# Editing a minibinder against a colicin E3/pyocin S6 family cytotoxin

The target is a colicin E3/pyocin S6 family cytotoxin from Actinomycetes, possibly a single domain of it.

Target sequence: MSPAHPARTPRPSPSYLDECQKLPWNGESRWVDPTGKFVLTYDARHGGEIEAFHRKTGRHHAVLDILTGEPTKPAVKGRSINV

Starting minibinder: MSEDELLISLSLRELADRFRAANPEVQGKSPSDFSPETRAQYEALVRRSFALKRAARRAARRQ

Here is the predicted structure of the unmutated complex.
Amino acid sequence: MSPAHPARTPRPSPSYLDECQKLPWNGESRWVDPTGKFVLTYDARHGGEIEAFHRKTGRHHAVLDILTGEPTKPAVKGRSINV
Amino acid sequence: MSEDELLISLSLRELADRFRAANPEVQGKSPSDFSPETRAQYEALVRRSFALKRAARRAARRQ
Repeated sequence: MSPAHPARTPRPSPSYLDECQKLPWNGESRWVDPTGKFVLTYDARHGGEIEAFHRKTGRHHAVLDILTGEPTKPAVKGRSINV
Repeated sequence: MSEDELLISLSLRELADRFRAANPEVQGKSPSDFSPETRAQYEALVRRSFALKRAARRAARRQ
């Protein structure tokens, strides 16, 4: 039995995030990729995308495909998160 | 060795490398740049791999 997902945190399943480690985070959900080098966030807009940020600096690295985890868009200058 | 056993054992990166080896027209492209037919084939492969891995994890947890 699966309850309906809240509208604010739609997360596809299966997805690349199933291969990532979810962080114990009180804010928006975050994951670490299999290499440990990137922190990932999920963006439900535009059909669902994963944003990858360098774990050490928080600088944007790439947009990743939600299903496969492969890069689809390059780093966006000035985009970052707090790490 | 069965194809299913292979799909269980491969990482997503290894699946991608294998797919590109079998589909040379997508070499150097991201999945967003594949043709719709080729993208659908790739996504089906990835979904099958996930399903097999998930079934294997369920079997391991019942022990």

All structures and outcomes here were predicted by computer, and none has been tested in the laboratory.

## Step 1: R39L/F50A

R39L/F50A removed a positive charge and an aromatic ring from the binder's third helix. The starting design had no reliable placement on the target, so neither old residue had known partners.

The variant was a poorer predicted binder and was dropped. It also lacked a dependable pose, leaving no contacts to explain the result.

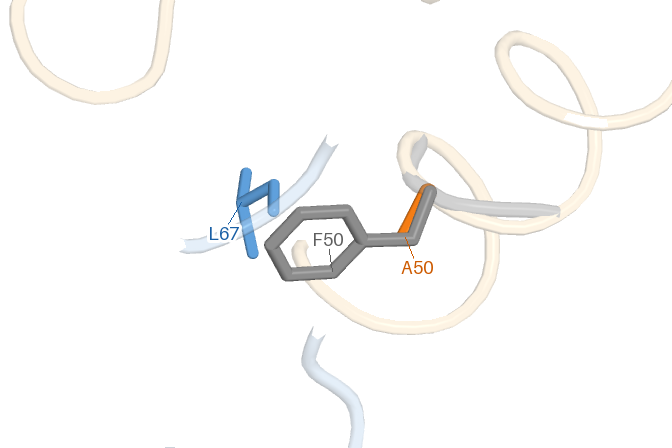
F50A near target L67, with the old side chain gray, the new one orange and target residues blue. In every panel, a dashed line is a polar contact in that particular model; the text follows the consensus of the predictions, so the two can differ.

## Step 2: Y42W

Y42W enlarged an aromatic side chain on helix 3 of the starting design, where the tyrosine's contacts were likewise unknown.

Tryptophan made a poorer predicted binder, so the starting design stayed. The complex remained too uncertain to suggest why.

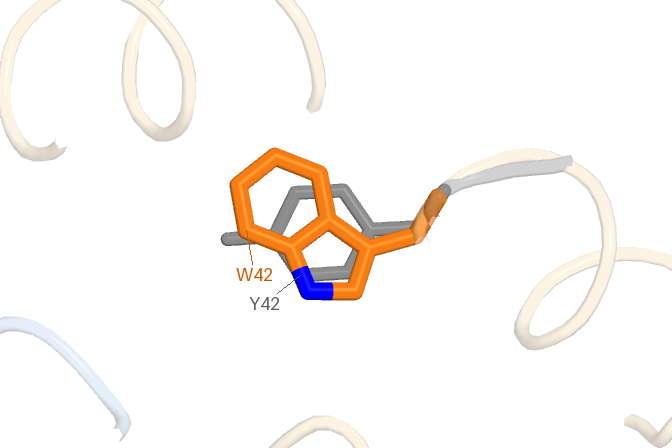
Y42W, with no target residue close enough to draw.

## Step 3: M1V/S9A

M1V/S9A changed the binder's first residue and a serine in helix 1, neither of which had an established target partner.

This was a better predicted binder and became the best design so far. Neither V1 nor A9 touched the target consistently, so contacts did not explain the gain. Alanine favors helices more than serine does and may have steadied the fold, but the edits were not tested separately.

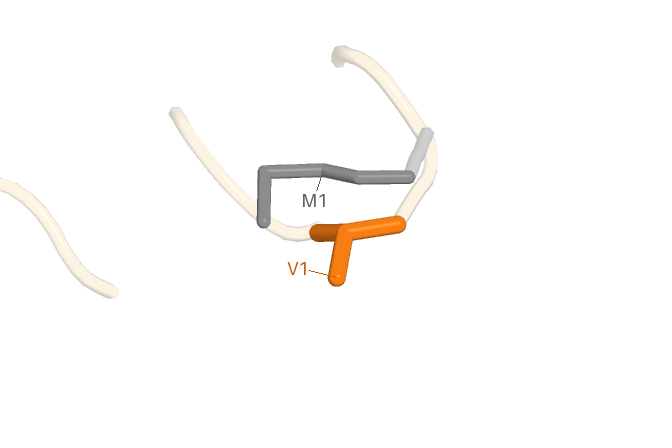
M1V, with no target residue within drawing range.

## Step 4: F50L

F50L replaced a helix 3 phenylalanine that, in the step 3 design, lay against target P14, S15, D18 and L67.

The result was a far better predicted binder, and the edit was kept. L50 retained P14 and S15 and reached E19 in place of D18 and L67. Leucine is hydrophobic but less bulky than phenylalanine, and probably let the helix sit more comfortably against this stretch of the target.

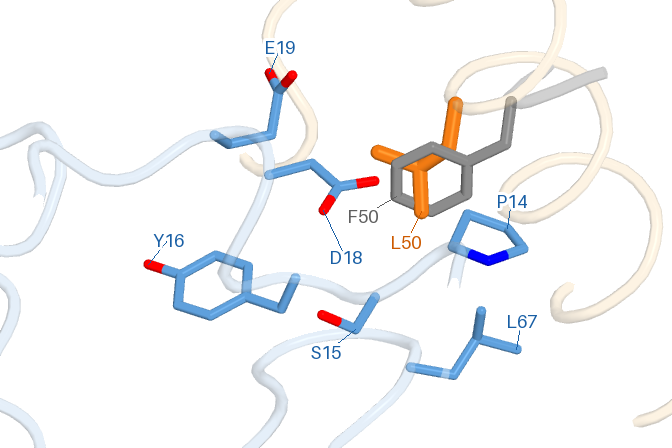
F50L among target P14, S15, Y16, D18, E19 and L67.

## Step 5: L12Y/K53S/R54L

L12Y/K53S/R54L altered helices 2 and 3. Binder L12 had rested on target Y16 and E19, K53 had formed a salt bridge with E19, and R54 had hydrogen-bonded to S13.

A far poorer predicted binder resulted, with no reliable pose, and the edits were discarded. Crowding at position 12 or the loss of positive charge beside an acidic surface could each have been responsible.

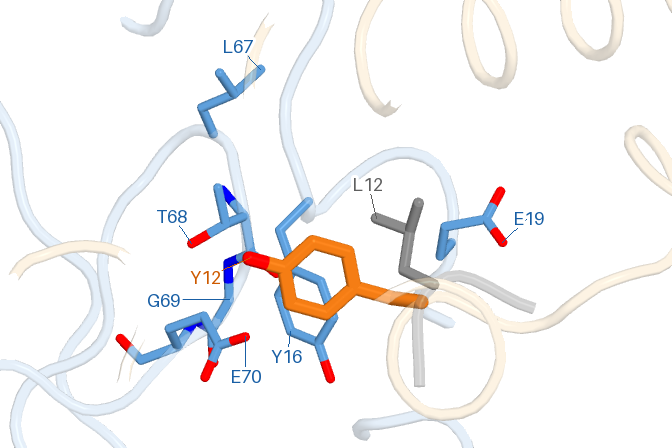
L12Y superposed near target Y16, E19, L67, T68, G69 and E70.

## Step 6: L12A/L50A

L12A/L50A shortened two binder leucines. L12 had contacted target Y16 and E19, while L50 had covered P14, S15 and E19.

This variant was a far poorer predicted binder and was set aside. Its placement became uncertain, plausibly because alanines left too little hydrophobic surface to hold the helices against the target. Neither edit's share could be separated.

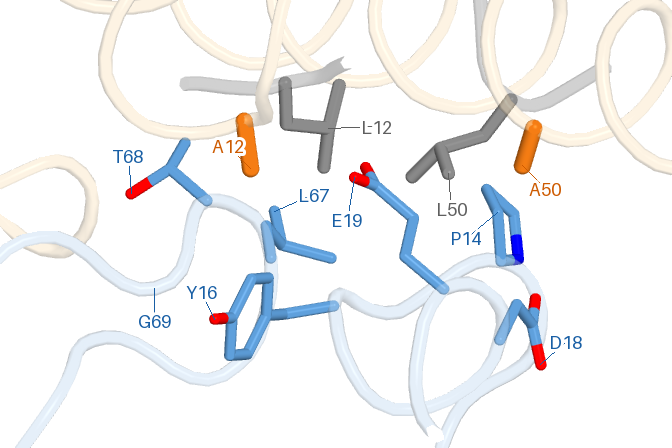
L12A and L50A near target P14, Y16, D18, E19, L67, T68 and G69.

## Step 7: V46Y

V46Y put a large aromatic residue in the middle of helix 3, where valine had nestled against target L67 and T68.

Tyrosine gave a far poorer predicted binder, and valine stayed. No trustworthy pose remained. A space suited to a compact, branched side chain probably could not accommodate the ring.

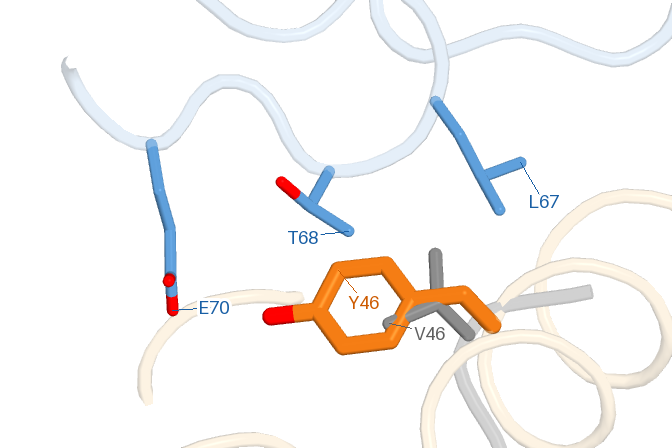
V46Y beside target L67, T68 and E70.

## Step 8: A16E/R47M

A16E/R47M added a negative charge to helix 2 and removed a positive one from helix 3. Binder A16 had only grazed target E70, and R47 had leaned on L67.

The pair produced a far poorer predicted binder and was not kept. The pose was no longer dependable. The new glutamate may have repelled E70, although losing the arginine could also have mattered.

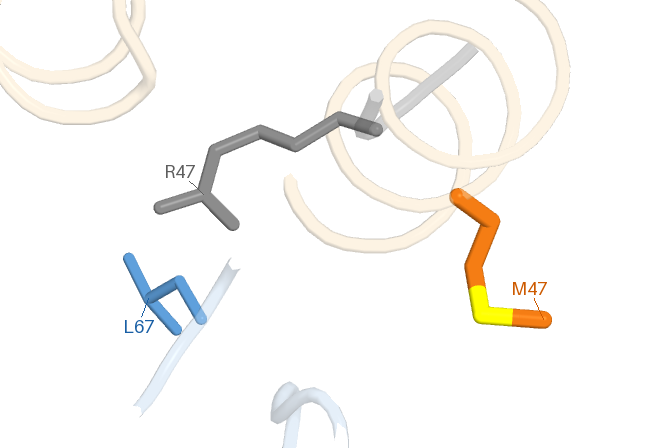
R47M beside target L67.

## Step 9: K29V/E43D/A51L

K29V/E43D/A51L changed a loop residue and two positions on helix 3. Of the old residues, only E43 had a steady target contact, with L67.

This was a better predicted binder and replaced the step 4 design as the best design so far. V29 had no regular partner, D43 still touched L67, and L51 reached target P14. Binder R47 also gained P14, while R39 and R54 formed salt bridges with target D65 and D18, respectively. Binder K53 lost its bridge to E19. Together, the edits may have reseated helix 3 slightly, but this step could not credit any one of them.

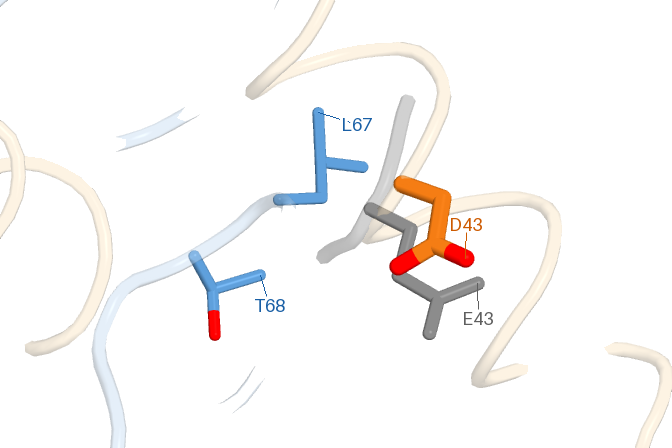
E43D beside target L67 and T68.

## Step 10: V46M/R57T

V46M/R57T lengthened the binder side chain facing target L67 and T68 and removed an arginine that had paired with target E19.

The variant was a far poorer predicted binder, so the step 9 design stood. M46 still touched L67 and T68, but T57 had no consistent contact. Binder L12 lost Y16 and E19, and Y42 stopped packing against E70. Methionine may have wedged the surfaces apart, and the missing salt bridge may have loosened them.

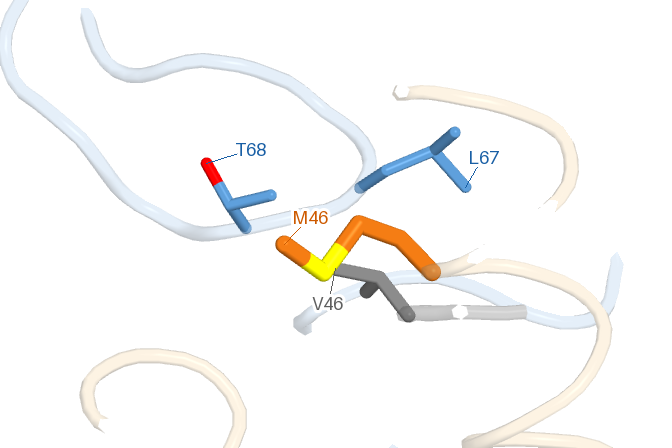
V46M against target L67 and T68.

## Step 11: A16R/Y42F

A16R/Y42F placed an arginine where alanine had brushed target E70 and removed the hydroxyl from binder Y42. That tyrosine had lain against T68 and E70 and hydrogen-bonded to E70.

These edits made a poorer predicted binder and were dropped. R16 formed a salt bridge with E70, but binder R20 lost its own, and F42 kept only T68. The new arginine apparently just took over an existing role, leaving the lost tyrosine interactions uncompensated.

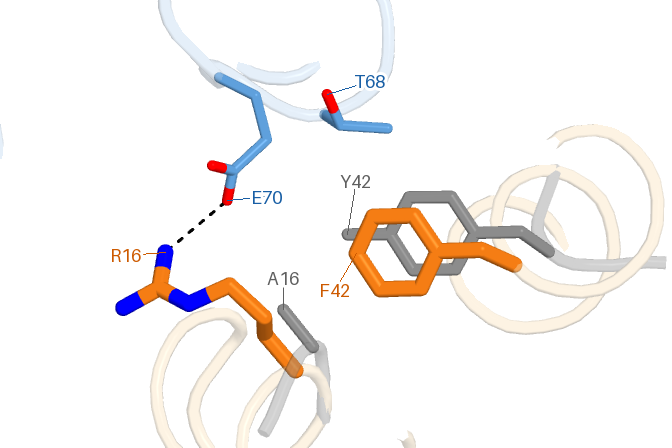
Y42F and A16R near target T68 and E70.

## Step 12: Y42R

Y42R exchanged the same tyrosine, with its contacts to target T68 and E70, for a flexible, positively charged residue.

Arginine yielded a far poorer predicted binder, and tyrosine was retained. R42 nevertheless bridged to target D65 and E70 and touched T68. Binder A16 and P31 gained contacts with E70 and T72, respectively, while K53 lost E19. The added contacts did not explain the decline. Perhaps exposed salt bridges, which compete with water, were worth less than a well-seated ring and its hydrogen bond.

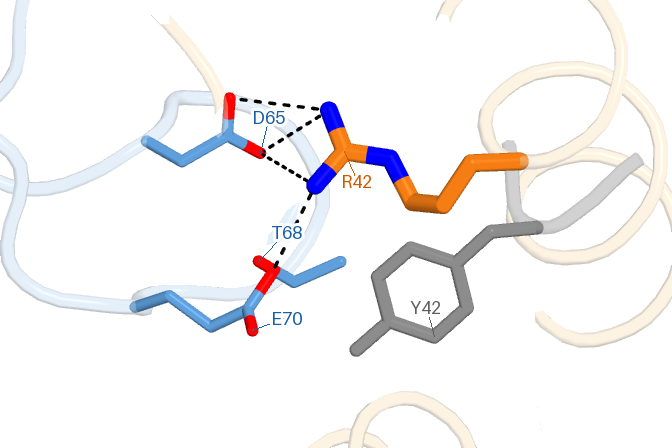
Y42R among target D65, T68 and E70.

## Step 13: L12Y/L50Q

L12Y/L50Q made one binder leucine aromatic and another polar. L12 had sat against target Y16 and E19, and L50 against P14, S15 and E19.

The outcome was a far poorer predicted binder with no settled pose, and both leucines stayed. Burying glutamine's amide without suitable hydrogen-bond partners could have been costly, as could the tyrosine's bulk.

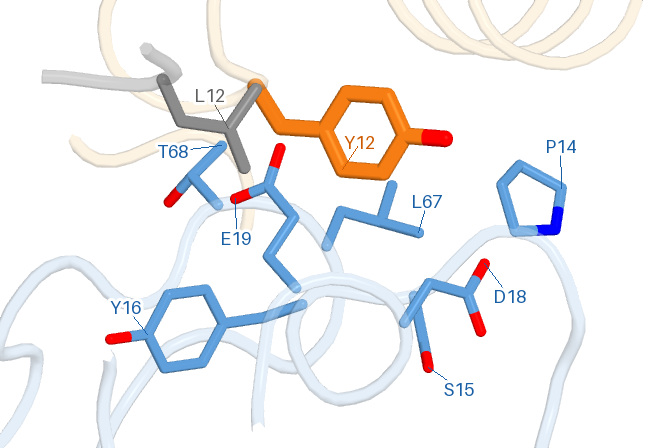
L12Y near target P14, S15, Y16, D18, E19, L67 and T68.

## Step 14: L12Y/L51Q/R57D

L12Y/L51Q/R57D combined that tyrosine with two helix 3 edits. Binder L12 had touched target Y16 and E19, L51 had covered P14, and R57 had formed a salt bridge with E19.

This far poorer predicted binder could not be placed reliably and was discarded. Reversing the charge at position 57 probably turned attraction to E19 into repulsion. L12Y had accompanied a large decline each time it appeared, but always with other edits, so its own effect remained unknown.

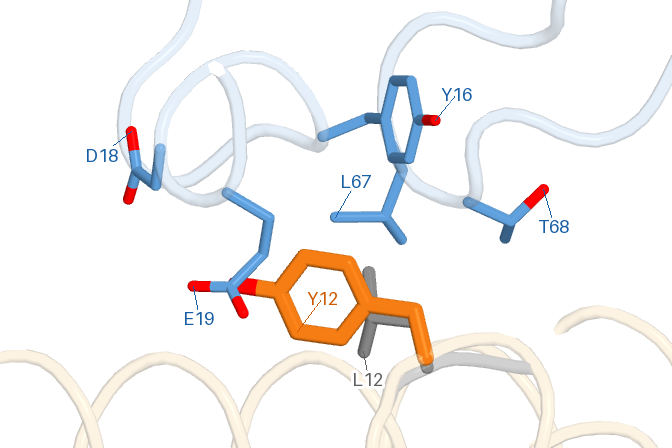
L12Y superposed near target Y16, D18, E19, L67 and T68.

## Step 15: V46Q

V46Q introduced a longer, polar side chain in place of the binder valine lying against target L67 and T68.

Glutamine made a far poorer predicted binder and was not carried forward. The pose became unreliable. Taken with tyrosine and, less directly, methionine, this suggested a tight site suited to a small hydrophobic residue.

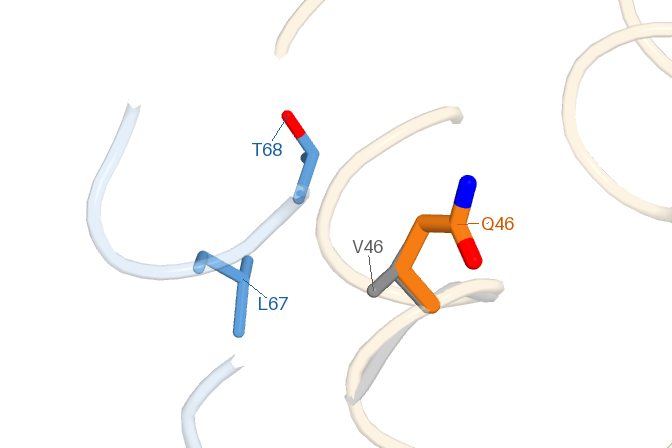
V46Q superposed beside target L67 and T68.

## Step 16: L50Y/R57H

L50Y/R57H returned a ring to the binder position facing target P14, S15 and E19. It also swapped the arginine paired with E19 for a shorter, mostly neutral histidine.

Together they gave a far poorer predicted binder with no dependable placement, and were dropped. A poor fit for tyrosine would agree with leucine's advantage over phenylalanine in step 4, though removing the arginine may have contributed.

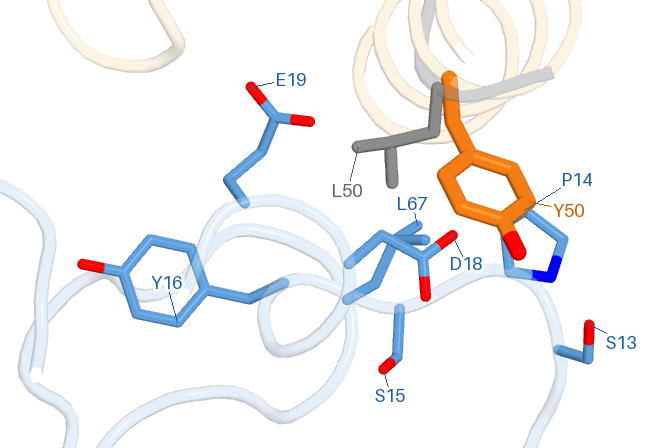
L50Y superposed among target S13, P14, S15, Y16, D18, E19 and L67.

## Step 17: L50G

L50G removed the binder side chain that had contacted target P14, S15 and E19.

Glycine produced a far poorer predicted binder, so leucine remained. This edit alone was enough to leave the pose uncertain. It probably opened a gap in the interface and may also have weakened the helix, since glycine makes the backbone more flexible.

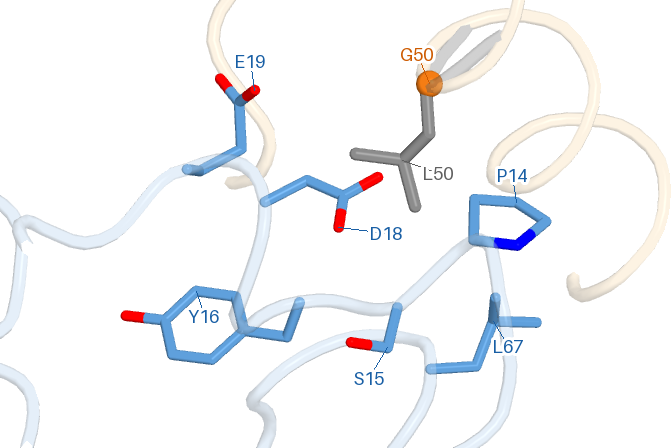
L50G superposed among target P14, S15, Y16, D18, E19 and L67.

## Step 18: D43E

D43E reversed one of the step 9 edits, lengthening the binder's acidic side chain next to target L67.

The reversal was a poorer predicted binder, and aspartate was kept. E43 still touched L67, so the contacts offered no explanation. The comparison did show that the shorter residue was preferred in this design, supporting a part for E43D in the earlier gain.

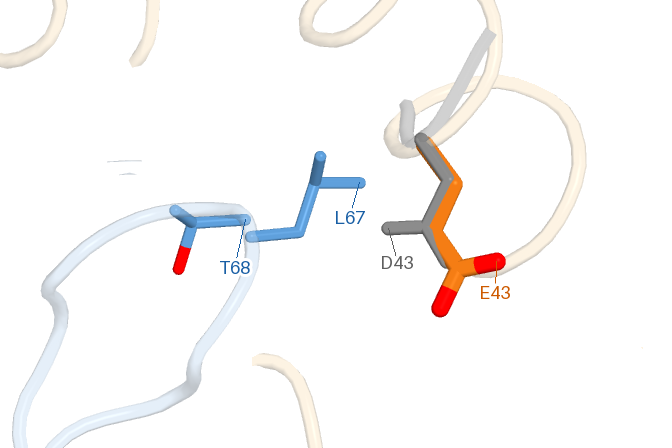
D43E beside target L67 and T68.

## Step 19: L51G

L51G removed the binder leucine that had rested on target P14.

This variant was a poorer predicted binder and was set aside. G51 made no steady target contact, and binder R54 lost its salt bridge with target D18. Leucine probably helped hold this part of the helix in place, although glycine's flexibility could also account for some of the decline.

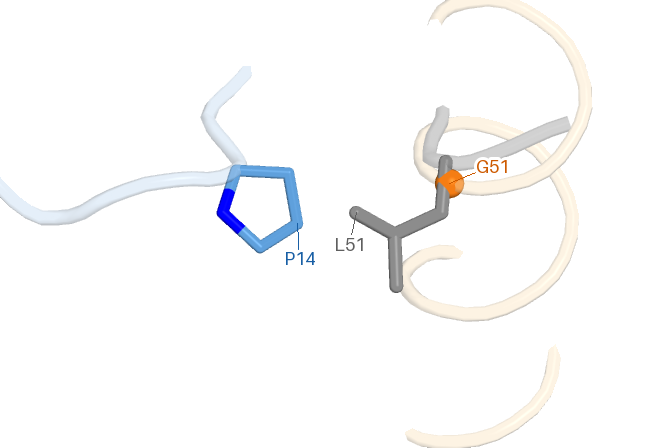
L51G near target P14.

## What this target wants from a binder

The best design overall came from step 9 and carried M1V/S9A/K29V/E43D/F50L/A51L. It was a far better predicted binder than the starting design, with a confidently modelled interface.

Final sequence: VSEDELLIALSLRELADRFRAANPEVQGVSPSDFSPETRAQYDALVRRSLLLKRAARRAARRQ

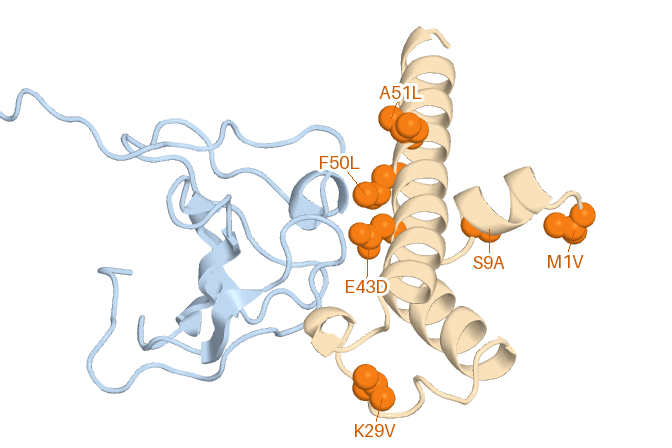
The final complex, with the target pale blue, the binder pale orange and side chains that differ from the start as orange spheres.

The predictions favor a binder whose third helix spans two target segments, S13 to E19 and D65 to E70, with closely fitted hydrophobic side chains. The clearest preferences are for leucine at binder position 50, against target P14, S15 and E19, and compact valine at 46, against L67 and T68. Binder L51 adds cover over P14, and R47 touches both P14 and L67. On helix 2, L12 meets target Y16 and E19, although it was never edited alone.

At binder position 42, the predictions favor tyrosine, which combines packing on target T68 and E70 with a hydrogen bond to E70. At 43, beside L67, they favor aspartate over glutamate.

Positive binder residues complement the acidic surroundings in the model. R20 pairs with target E70, R39 with D65, R54 with D18 and R57 with E19. R54 also hydrogen-bonds to S13, while K53 lies against E19 and loop residue P31 against E70. Keeping the charges looks sensible, though none was tested in isolation.

The predictions argue against larger or polar residues at binder position 46, against aromatic, polar or tiny ones at 50, and against glycine at 51. More tentatively, they disfavor acidic residues facing target E19 or E70. Extra salt bridges did not improve predicted binding when they came at the expense of Y42.